The target is endoribonuclease YbeY from the Patescibacteria group.

Target sequence: MKHEILVYNKTPQKTPKKFIENVILRALDFIKLKQPVELAVLVVSKEEIKRLNKIWRKKNEIPDELSFGLNSRSPAIGAGLARFNKNMLSLGEIVINAGKISDRNYLRAILIHSLLHLLGYDHEKSAAKARKMEQLETKILKHVA

Starting minibinder sequence: MSEFQKELEKILDELLKKHPNHEKLIVAKEKFEIGVKHKVPDDSVGFQMAIISLNSAIKDINQ

The two are predicted to dock like this:
């Protein structure tokens, strides 16, 4: 199954693009999706991710990551994707704070967390859902480590 | 609006006229509109994400 992972560096820092791609591909392989997916990862400055957080989340802190999914808010959006691309599902974008990419164990964890958000796992609405997402994160992290 | 923003809007609107239910075009337009509303710089990640969604939509349409 051929997933498409695009990694963009929007900073002068070196970015471990192959590492990022491989972590996501191995996490997707563990999840065993029924169709190939595409997504983009953008590594950005702390100033840029703060701006995104303010505009899209109404929060002023500097986050480590943000996820911008195509399916997170509307079933009609998901149905539209199915009608146009029968073979490949677009998940959206993961935005990573460039200040958090030097610790590879931490980078691996935030990539897996963000990926699960793009796949529609939701920890904000109940403690039970949050526990199930954390358990899945742990299993994937052990598999890709 | 900048010349970059005017050109991106034209592309999005023309494609949405032909493909009004294409989800990736709808999302690209939404990201574009948020960037314009909040007066983000043309080289911001917000407009980059709109362009990524647009390029993916164009790939779908050309298949």
């Amino acid at each position: 199954m051929k997933h498409e992972i695009l990694v963009y560096n929007k900073t002068p820092q070196k970015t471990p693009k192959k590492f990022i791609e491989n972590v996501i591909l191995r996490a997707l392989d563990f999840i065993k999706l029924k169709q190939p997916v595409e997504l983009a990862v953008l590594v950005v400055s702390k100033e840029e991710i703060k701006r995104l957080n303010k505009i899209w989340r109404k929060k002023n802190e500097i986050p480590d990551e943000l996820s911008f999914g195509l399916n997170s808010r509307s079933p009609a959006i998901g149905a539209g994707l199915a009608r146009f691309n029968k073979n490949m599902l677009s998940l959206g974008e993961i935005v990573i704070n460039a200040g958090k990419i030097s610790d590879r164990n931490y980078l691996r964890a935030i990539l897996i967390h963000s990926l699960l958000h793009l796949l529609g796992y939701d920890h904000e609405k109940s403690a039970a859902k949050a526990r199930k997402m954390e358990q899945l994160e742990t299993k994937i992290l052990k598999h890709v480590a | 609006m900048s010349e970059f923003q005017k050109e991106l809007e034209k592309i999005l609107d023309e494609l949405l006229k032909k493909h009004p239910n294409h989800e990736k075009l709808i999302v690209a337009k939404e990201k574009f509109e948020i960037g314009v509303k909040h007066k983000v710089p043309d080289d911001s990640v917000g407009f980059q994400m709109a362009i990524i969604s647009l390029n993916s939509a164009i790939k779908d349409i050309n298949q």

All structures and binding effects described here are computational predictions, not measurements.

## Mutant 1

The starting design, which serves as the first parent sequence, receives H to S at position 22 and I to T at position 52. Binder H22, in a loop, rests on target F84, and I52, in helix 3, packs against target Y8, A40 and L42. By the model's reckoning, this mutant is a far weaker binder than its parent. S22 has no stable contact, and T52 only grazes target Y8, A40 and E93. Both replacements are smaller and polar, so lost nonpolar packing is a likely cause.

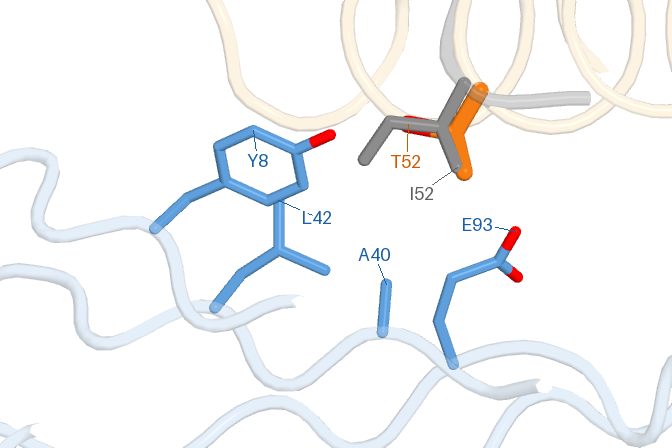
I to T at position 52 near target Y8, A40, L42 and E93, with the old side chain gray, the new one orange and target residues blue. Here and below, any dashes link polar atoms that lie close in one sampled model; the discussion ignores those that don't recur across predictions.

## Mutant 2

The substitutions are V to I at position 27, where helix 2 lies against target L70, and S to L at position 44, a loop site that skims target E48 and R51. The prediction places the pair far below the parent sequence. No reliable binding arrangement emerges, so contacts cannot explain the result.

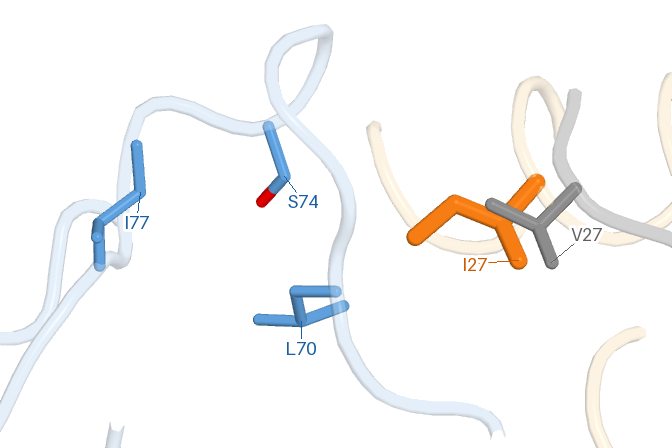
V to I at position 27, with target L70, S74 and I77.

## Mutant 3

K to R at position 31 accompanies S to A at position 53. Binder K31, in helix 2, forms a salt bridge with target E93, which S53 in helix 3 only brushes. The modelled grip on the target loosens. R31 keeps the bridge, A53 lightly touches target L70, and binder H22 leaves target F84. That lost contact or the missing hydroxyl may contribute, but neither is an established cause.

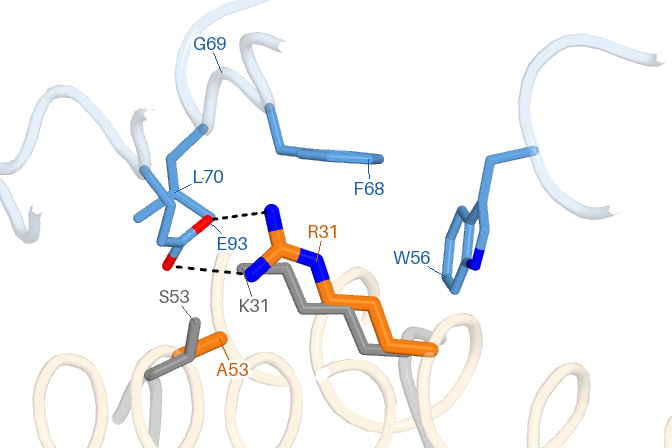
K to R at position 31 and S to A at position 53, with target W56, F68, L70 and E93.

## Mutant 4

Helix 3 receives Q to M at position 48 and M to I at position 49. Binder Q48 packs against target L42, and M49 against target F68 and E93. The mutant loses predicted affinity. Yet M48 extends to target Y8 and K10, I49 adds target W56, and binder S44 gains a hydrogen bond to target E48. More contact need not mean better fit; the β-branched isoleucine may sit awkwardly in this helix.

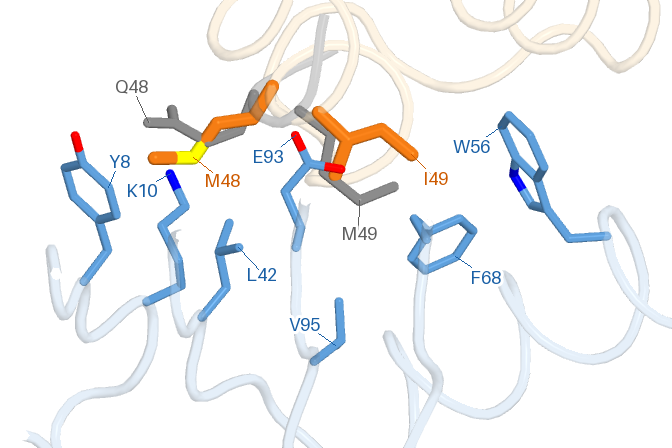
Q to M at position 48 and M to I at position 49, with target Y8, K10, L42, W56, F68 and E93.

## Mutant 5

V to L at position 40 is paired with Q to L at position 48. Binder V40, in the loop after helix 2, barely reaches target R51 and I55, while Q48 lies on target L42. Per the model, binding moves upward, and this mutant becomes the parent sequence. L40 now packs against target R51 and I55, and L48 against target Y8, K10 and L42. Added nonpolar packing, including against the hydrocarbon stems of arginine and lysine, plausibly helps, although the two leucines' contributions cannot be separated.

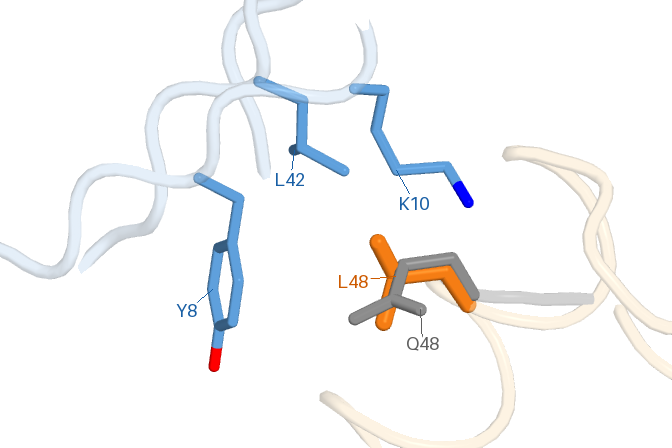
Q to L at position 48, with target Y8, K10 and L42.

## Mutant 6

Helix 2 carries E to Q at position 23 and F to L at position 32. In the current parent, binder E23 grazes target N71 and R73, and F32 has no consistent target contact. Under these substitutions, predicted affinity holds about steady, and the parent is retained. Q23 rests on target F84, L32 remains unengaged, and binder D60 loses its contact with target N85. These contacts appear peripheral.

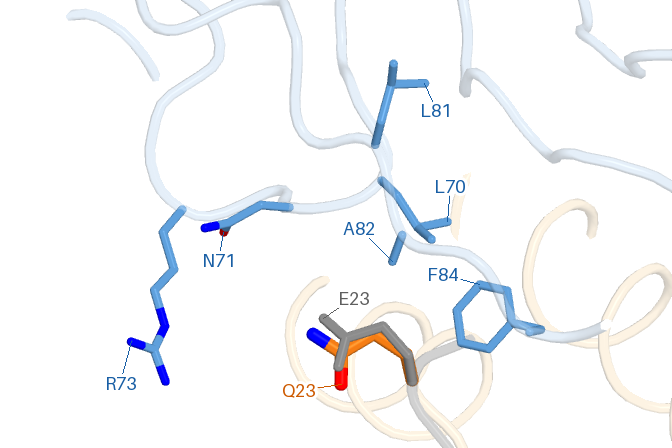
E to Q at position 23, with target N71, R73 and F84.

## Mutant 7

K to E at position 31 replaces the binder lysine bridged to target E93, and P to Y at position 41 replaces a loop proline that brushes target R51. The model rates this mutant a much weaker binder than the parent sequence. E31 pairs with target R73 but lies close to the like charge of E93, while Y41 finds no lasting contact. Repulsion in place of attraction is a likely cost, and removing proline may also loosen the loop.

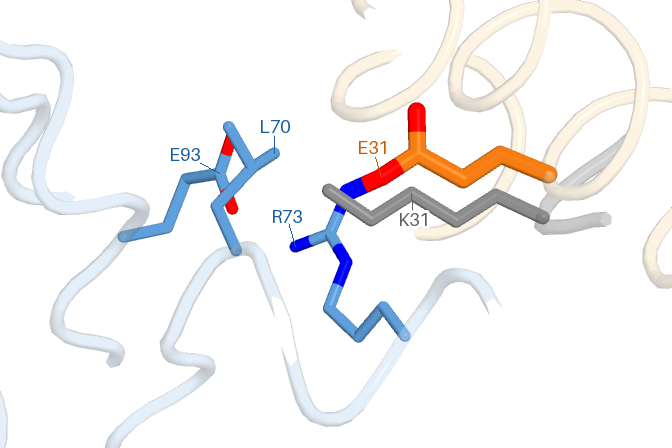
K to E at position 31, with target L70, R73 and E93.

## Mutant 8

K to R at position 31, the partner of target E93, is combined with Q to R at position 63, the binder's unengaged C-terminal residue. The calculation places the mutant about level with the parent sequence, which stays. R31 preserves the salt bridge and R63 only skims target N87, while binder M49 and D60 lose contact with target E93 and N85, respectively. Either positive side chain seems able to serve at position 31.

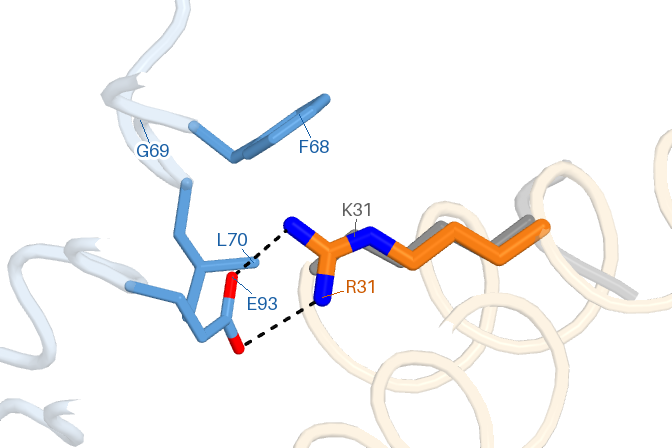
K to R at position 31, with target F68, L70 and E93.

## Mutant 9

The substitutions are H to Q at position 38, where helix 2 meets target I55, and S to A at position 56, where helix 3 hydrogen-bonds to target E38 and S90. The predicted grip neither tightens nor loosens appreciably, and the parent is unchanged. Q38 still packs against target I55, but A56 cannot make the serine's hydrogen bonds, and binder K24 loses its salt bridge to target E38. New packing elsewhere, including binder I52 on target E93 and K59 on target E38, may compensate.

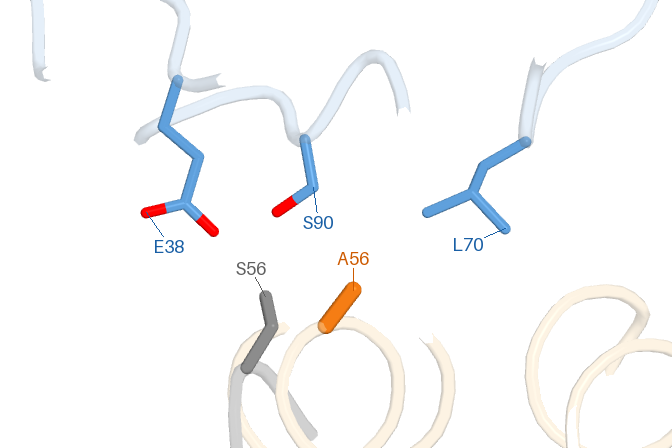
S to A at position 56, with target E38, L70 and S90.

## Mutant 10

Helix 3 receives V to R at position 45 and D to A at position 60. Binder V45 nestles among target K10, V44, E48 and L52, with a backbone hydrogen bond to E48, while D60 touches target N85. The mutant loses much of its predicted affinity, and the model cannot dock it convincingly. A long, charged arginine probably fits the valine's site poorly, especially as the D60 contact disappears at little apparent cost in mutants 6 and 8.

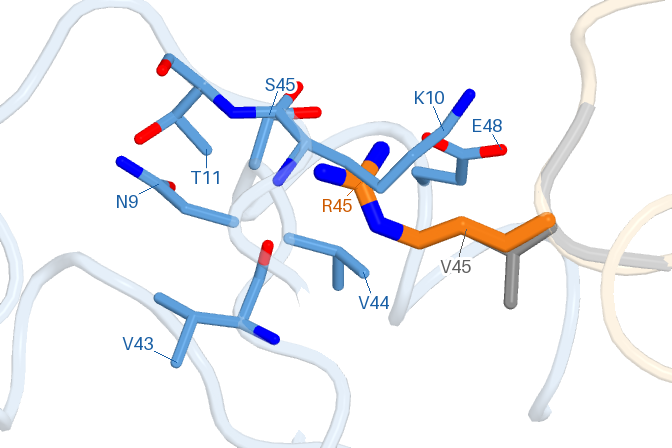
V to R at position 45, laid onto the parent's pose, with target K10, V44 and E48.

## Mutant 11

I to Y at position 26 and E to A at position 30 both lie in helix 2. Binder I26 grazes target R73, and E30 forms a salt bridge with it. Computed binding moves sharply downward from the parent sequence. Neither new residue holds a target contact, and binder D60 leaves target N85. The missing bridge is a plausible cause, though the bulky tyrosine could also contribute.

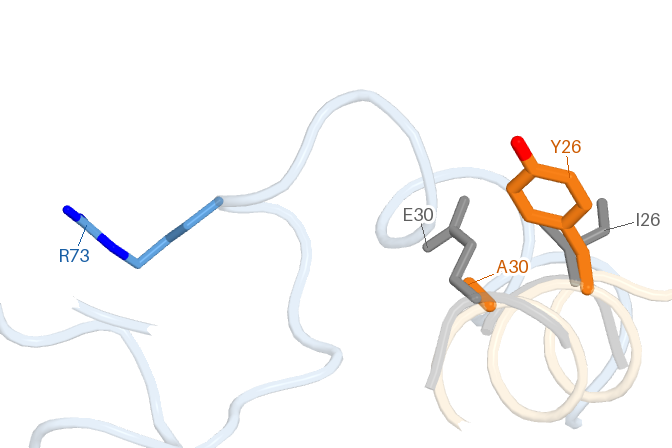
I to Y at position 26 and E to A at position 30, with target R73.

## Mutant 12

E to S at position 30 is paired with H to V at position 38. These helix 2 sites provide the bridge to target R73 and packing against target I55, respectively. Under this pair, predicted affinity goes down steeply. V38 still meets target I55, but S30 makes no stable contact, and the binder's D60 contact is again lost. The parallel with mutant 11 suggests that the glutamate matters in this parent, although valine's low helix propensity could add to the loss.

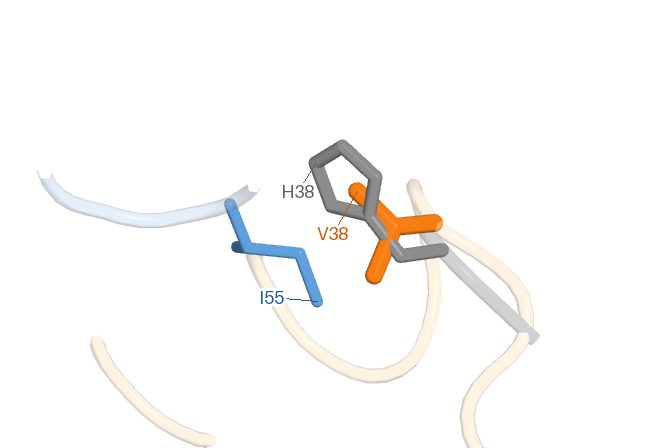
H to V at position 38, with target I55.

## Mutant 13

This mutant combines E to K at position 23, which lightly touches target N71 and R73, with K to R at position 31, opposite target E93. By the model's reckoning, it binds about as well as the parent sequence, which is kept. K23 packs against target N71 but approaches the like charge of target R83, R31 maintains the bridge, and binder D60 leaves target N85. Tolerance of a reversed charge suggests that position 23 contributes little.

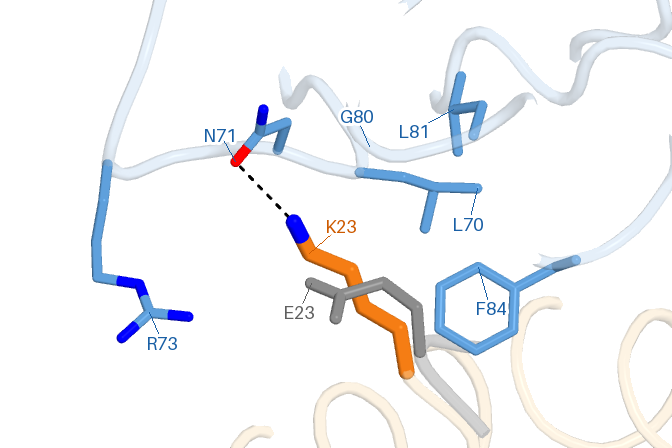
E to K at position 23, with target N71, R73 and F84.

## Mutant 14

K to Y at position 31 is joined by M to H at position 49. Binder K31 bridges to target E93, and M49 in this parent packs against target W56, F68 and E93. The prediction ranks the mutant far below the parent sequence. The binder docks differently, with Y31 hydrogen-bonded to target K10 and E48, and H49 against target L42 and hydrogen-bonded to E93. Removing both a positive charge and a nonpolar anchor probably undermines the original arrangement.

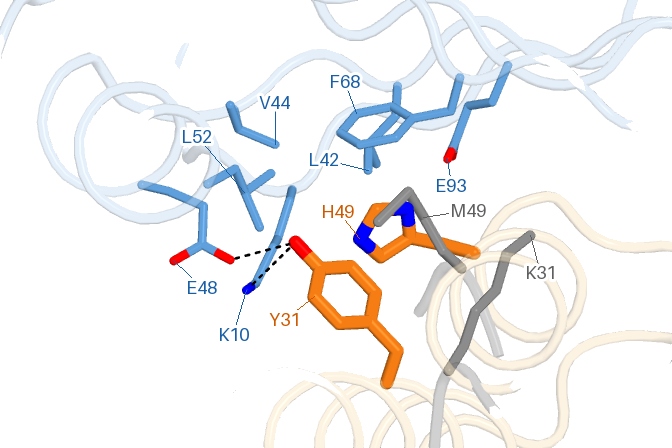
K to Y at position 31 and M to H at position 49, with target K10, L42, E48, F68 and E93.

## Mutant 15

K to R at position 31 is now paired with M to L at position 49, again altering the partner of target E93 and the residue against target W56, F68 and E93. The modelled grip tightens, and this mutant becomes the parent sequence. R31 keeps the bridge, and L49 retains target F68 and E93 while exchanging W56 for L42. Binder I52 also reaches target E93, and D60 leaves target N85. Because R31 brings no gain in mutants 3, 8 or 13, a better-fitting leucine is the likelier explanation, though it is not tested alone.

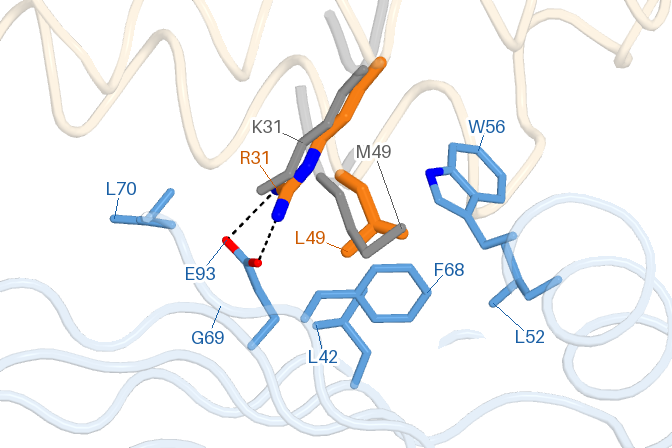
K to R at position 31 and M to L at position 49, with target L42, W56, F68 and E93.

## Mutant 16

The substitutions are D to N at position 43 and L to F at position 49. Binder D43, in a loop, makes a backbone hydrogen bond to target K10, and L49 packs against target L42, F68 and E93. The mutant suffers a large loss of predicted affinity. N43 keeps its bond and F49 additionally reaches target L52, W56 and V95, but binder L40, I52 and S56 lose contact with target R51, E93 and S90, respectively. The ring may wedge the surfaces apart, and losing a negative charge near target K10 could also matter.

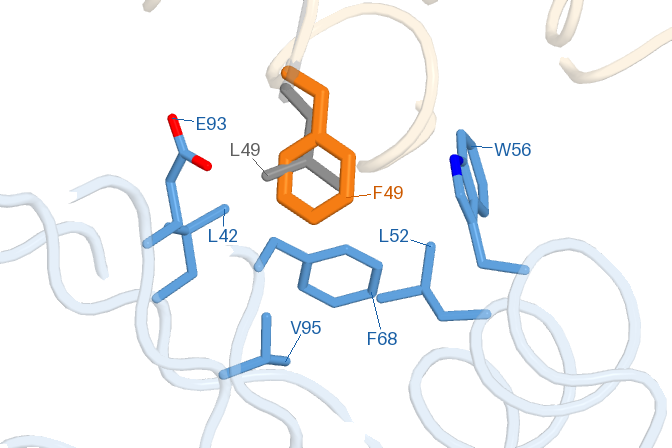
L to F at position 49, with target L42, L52, W56, F68, E93 and V95.

## Mutant 17

H to D at position 38 alters the binder residue on target I55, and L to I at position 49 alters the one on target L42, F68 and E93. Per the model, binding falls far below that of the parent sequence. D38 still touches target I55, I49 trades target L42 for W56, and binder K24 loses its bridge to target E38. A carboxylate is a poor partner for a nonpolar side chain, and I49 also appears in mutant 4, so both substitutions may be unfavorable.

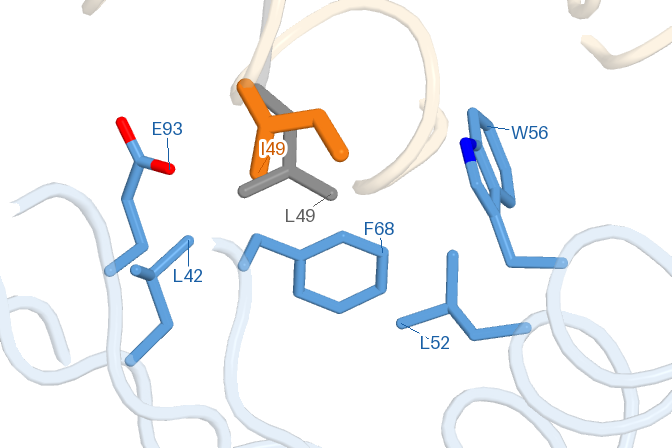
L to I at position 49, with target L42, W56, F68 and E93.

## Mutant 18

E to S at position 23 accompanies K to M at position 59. Binder E23 has no consistent contact in this parent, whereas K59, in helix 3, forms salt bridges with target E4 and E38. Under these substitutions, predicted affinity goes down. Neither replacement engages the target steadily. Since position 23 tolerates other changes, the lost lysine bridges are the more probable cause.

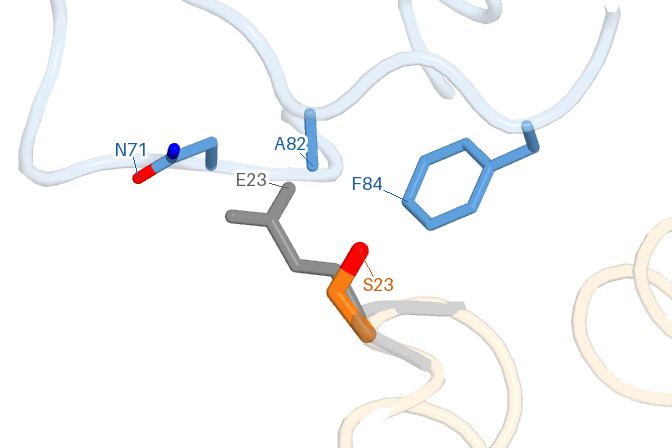
E to S at position 23, with target N71, A82 and F84.

## Mutant 19

R to K at position 31, opposite target E93, is combined with V to I at position 45, where the valine sits among target K10, V44, E48 and L52. The model judges this mutant a far weaker binder than the parent sequence. K31 keeps the bridge and I45 the same packing partners, but the backbone hydrogen bonds from binder positions 43 and 45 to target K10 and E48 disappear, as does binder L40's contact with target R51. Lysine serves in earlier parents, so crowding by isoleucine's extra carbon is the likelier reason.

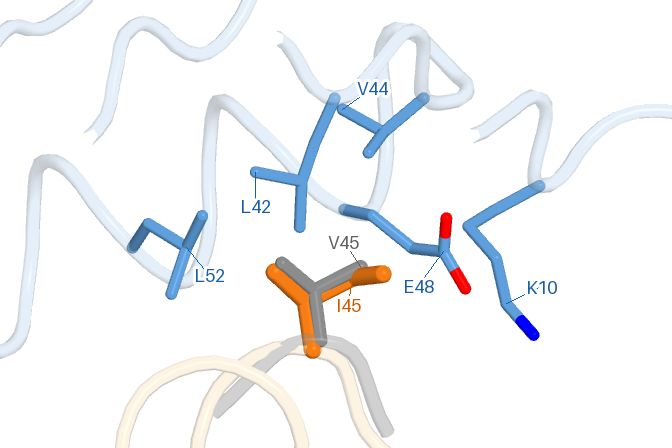
V to I at position 45, with target K10, L42, V44, E48 and L52.

## Final design and target preferences

The best design is mutant 15, which carries K to R at position 31, V to L at position 40, Q to L at position 48 and M to L at position 49. It is predicted to bind far better than the starting design, with a confidently modelled interface.

Final sequence: MSEFQKELEKILDELLKKHPNHEKLIVAKERFEIGVKHKLPDDSVGFLLAIISLNSAIKDINQ

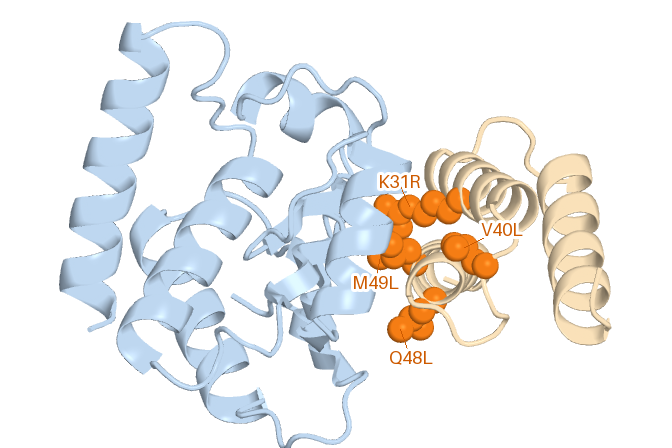
The final complex, with the target pale blue, the binder pale orange and side chains that differ from the start as orange spheres.

Although every mutant changes two positions, the predictions together favor closely fitted aliphatic side chains on binder helix 3. V45 sits among target K10, V44, E48 and L52, while L48, L49 and I52 cover the surface formed by target Y8, K10, A40, L42, F68 and E93. Binder V27 on target L70, I34 on W56, and L40 on R51 and I55 extend this packing. Binder position 38, also on target I55, appears to accept histidine or glutamine.

Around this core, the predictions favor a positive residue at binder position 31 for target E93 and lysine at 59 for target E4 and E38. Glutamate at binder position 30 seems worth keeping, although its bridge to target R73 is not among the final design's main contacts. Binder K24 and S56 add polar contacts with target E38 and S90 that seem less essential, and positions 23, 32 and 63 appear permissive.

The predictions argue against enlarging binder V45, placing isoleucine or an aromatic ring at 49, making 52 smaller and polar, putting valine or aspartate at 38, and removing or reversing the paired charges.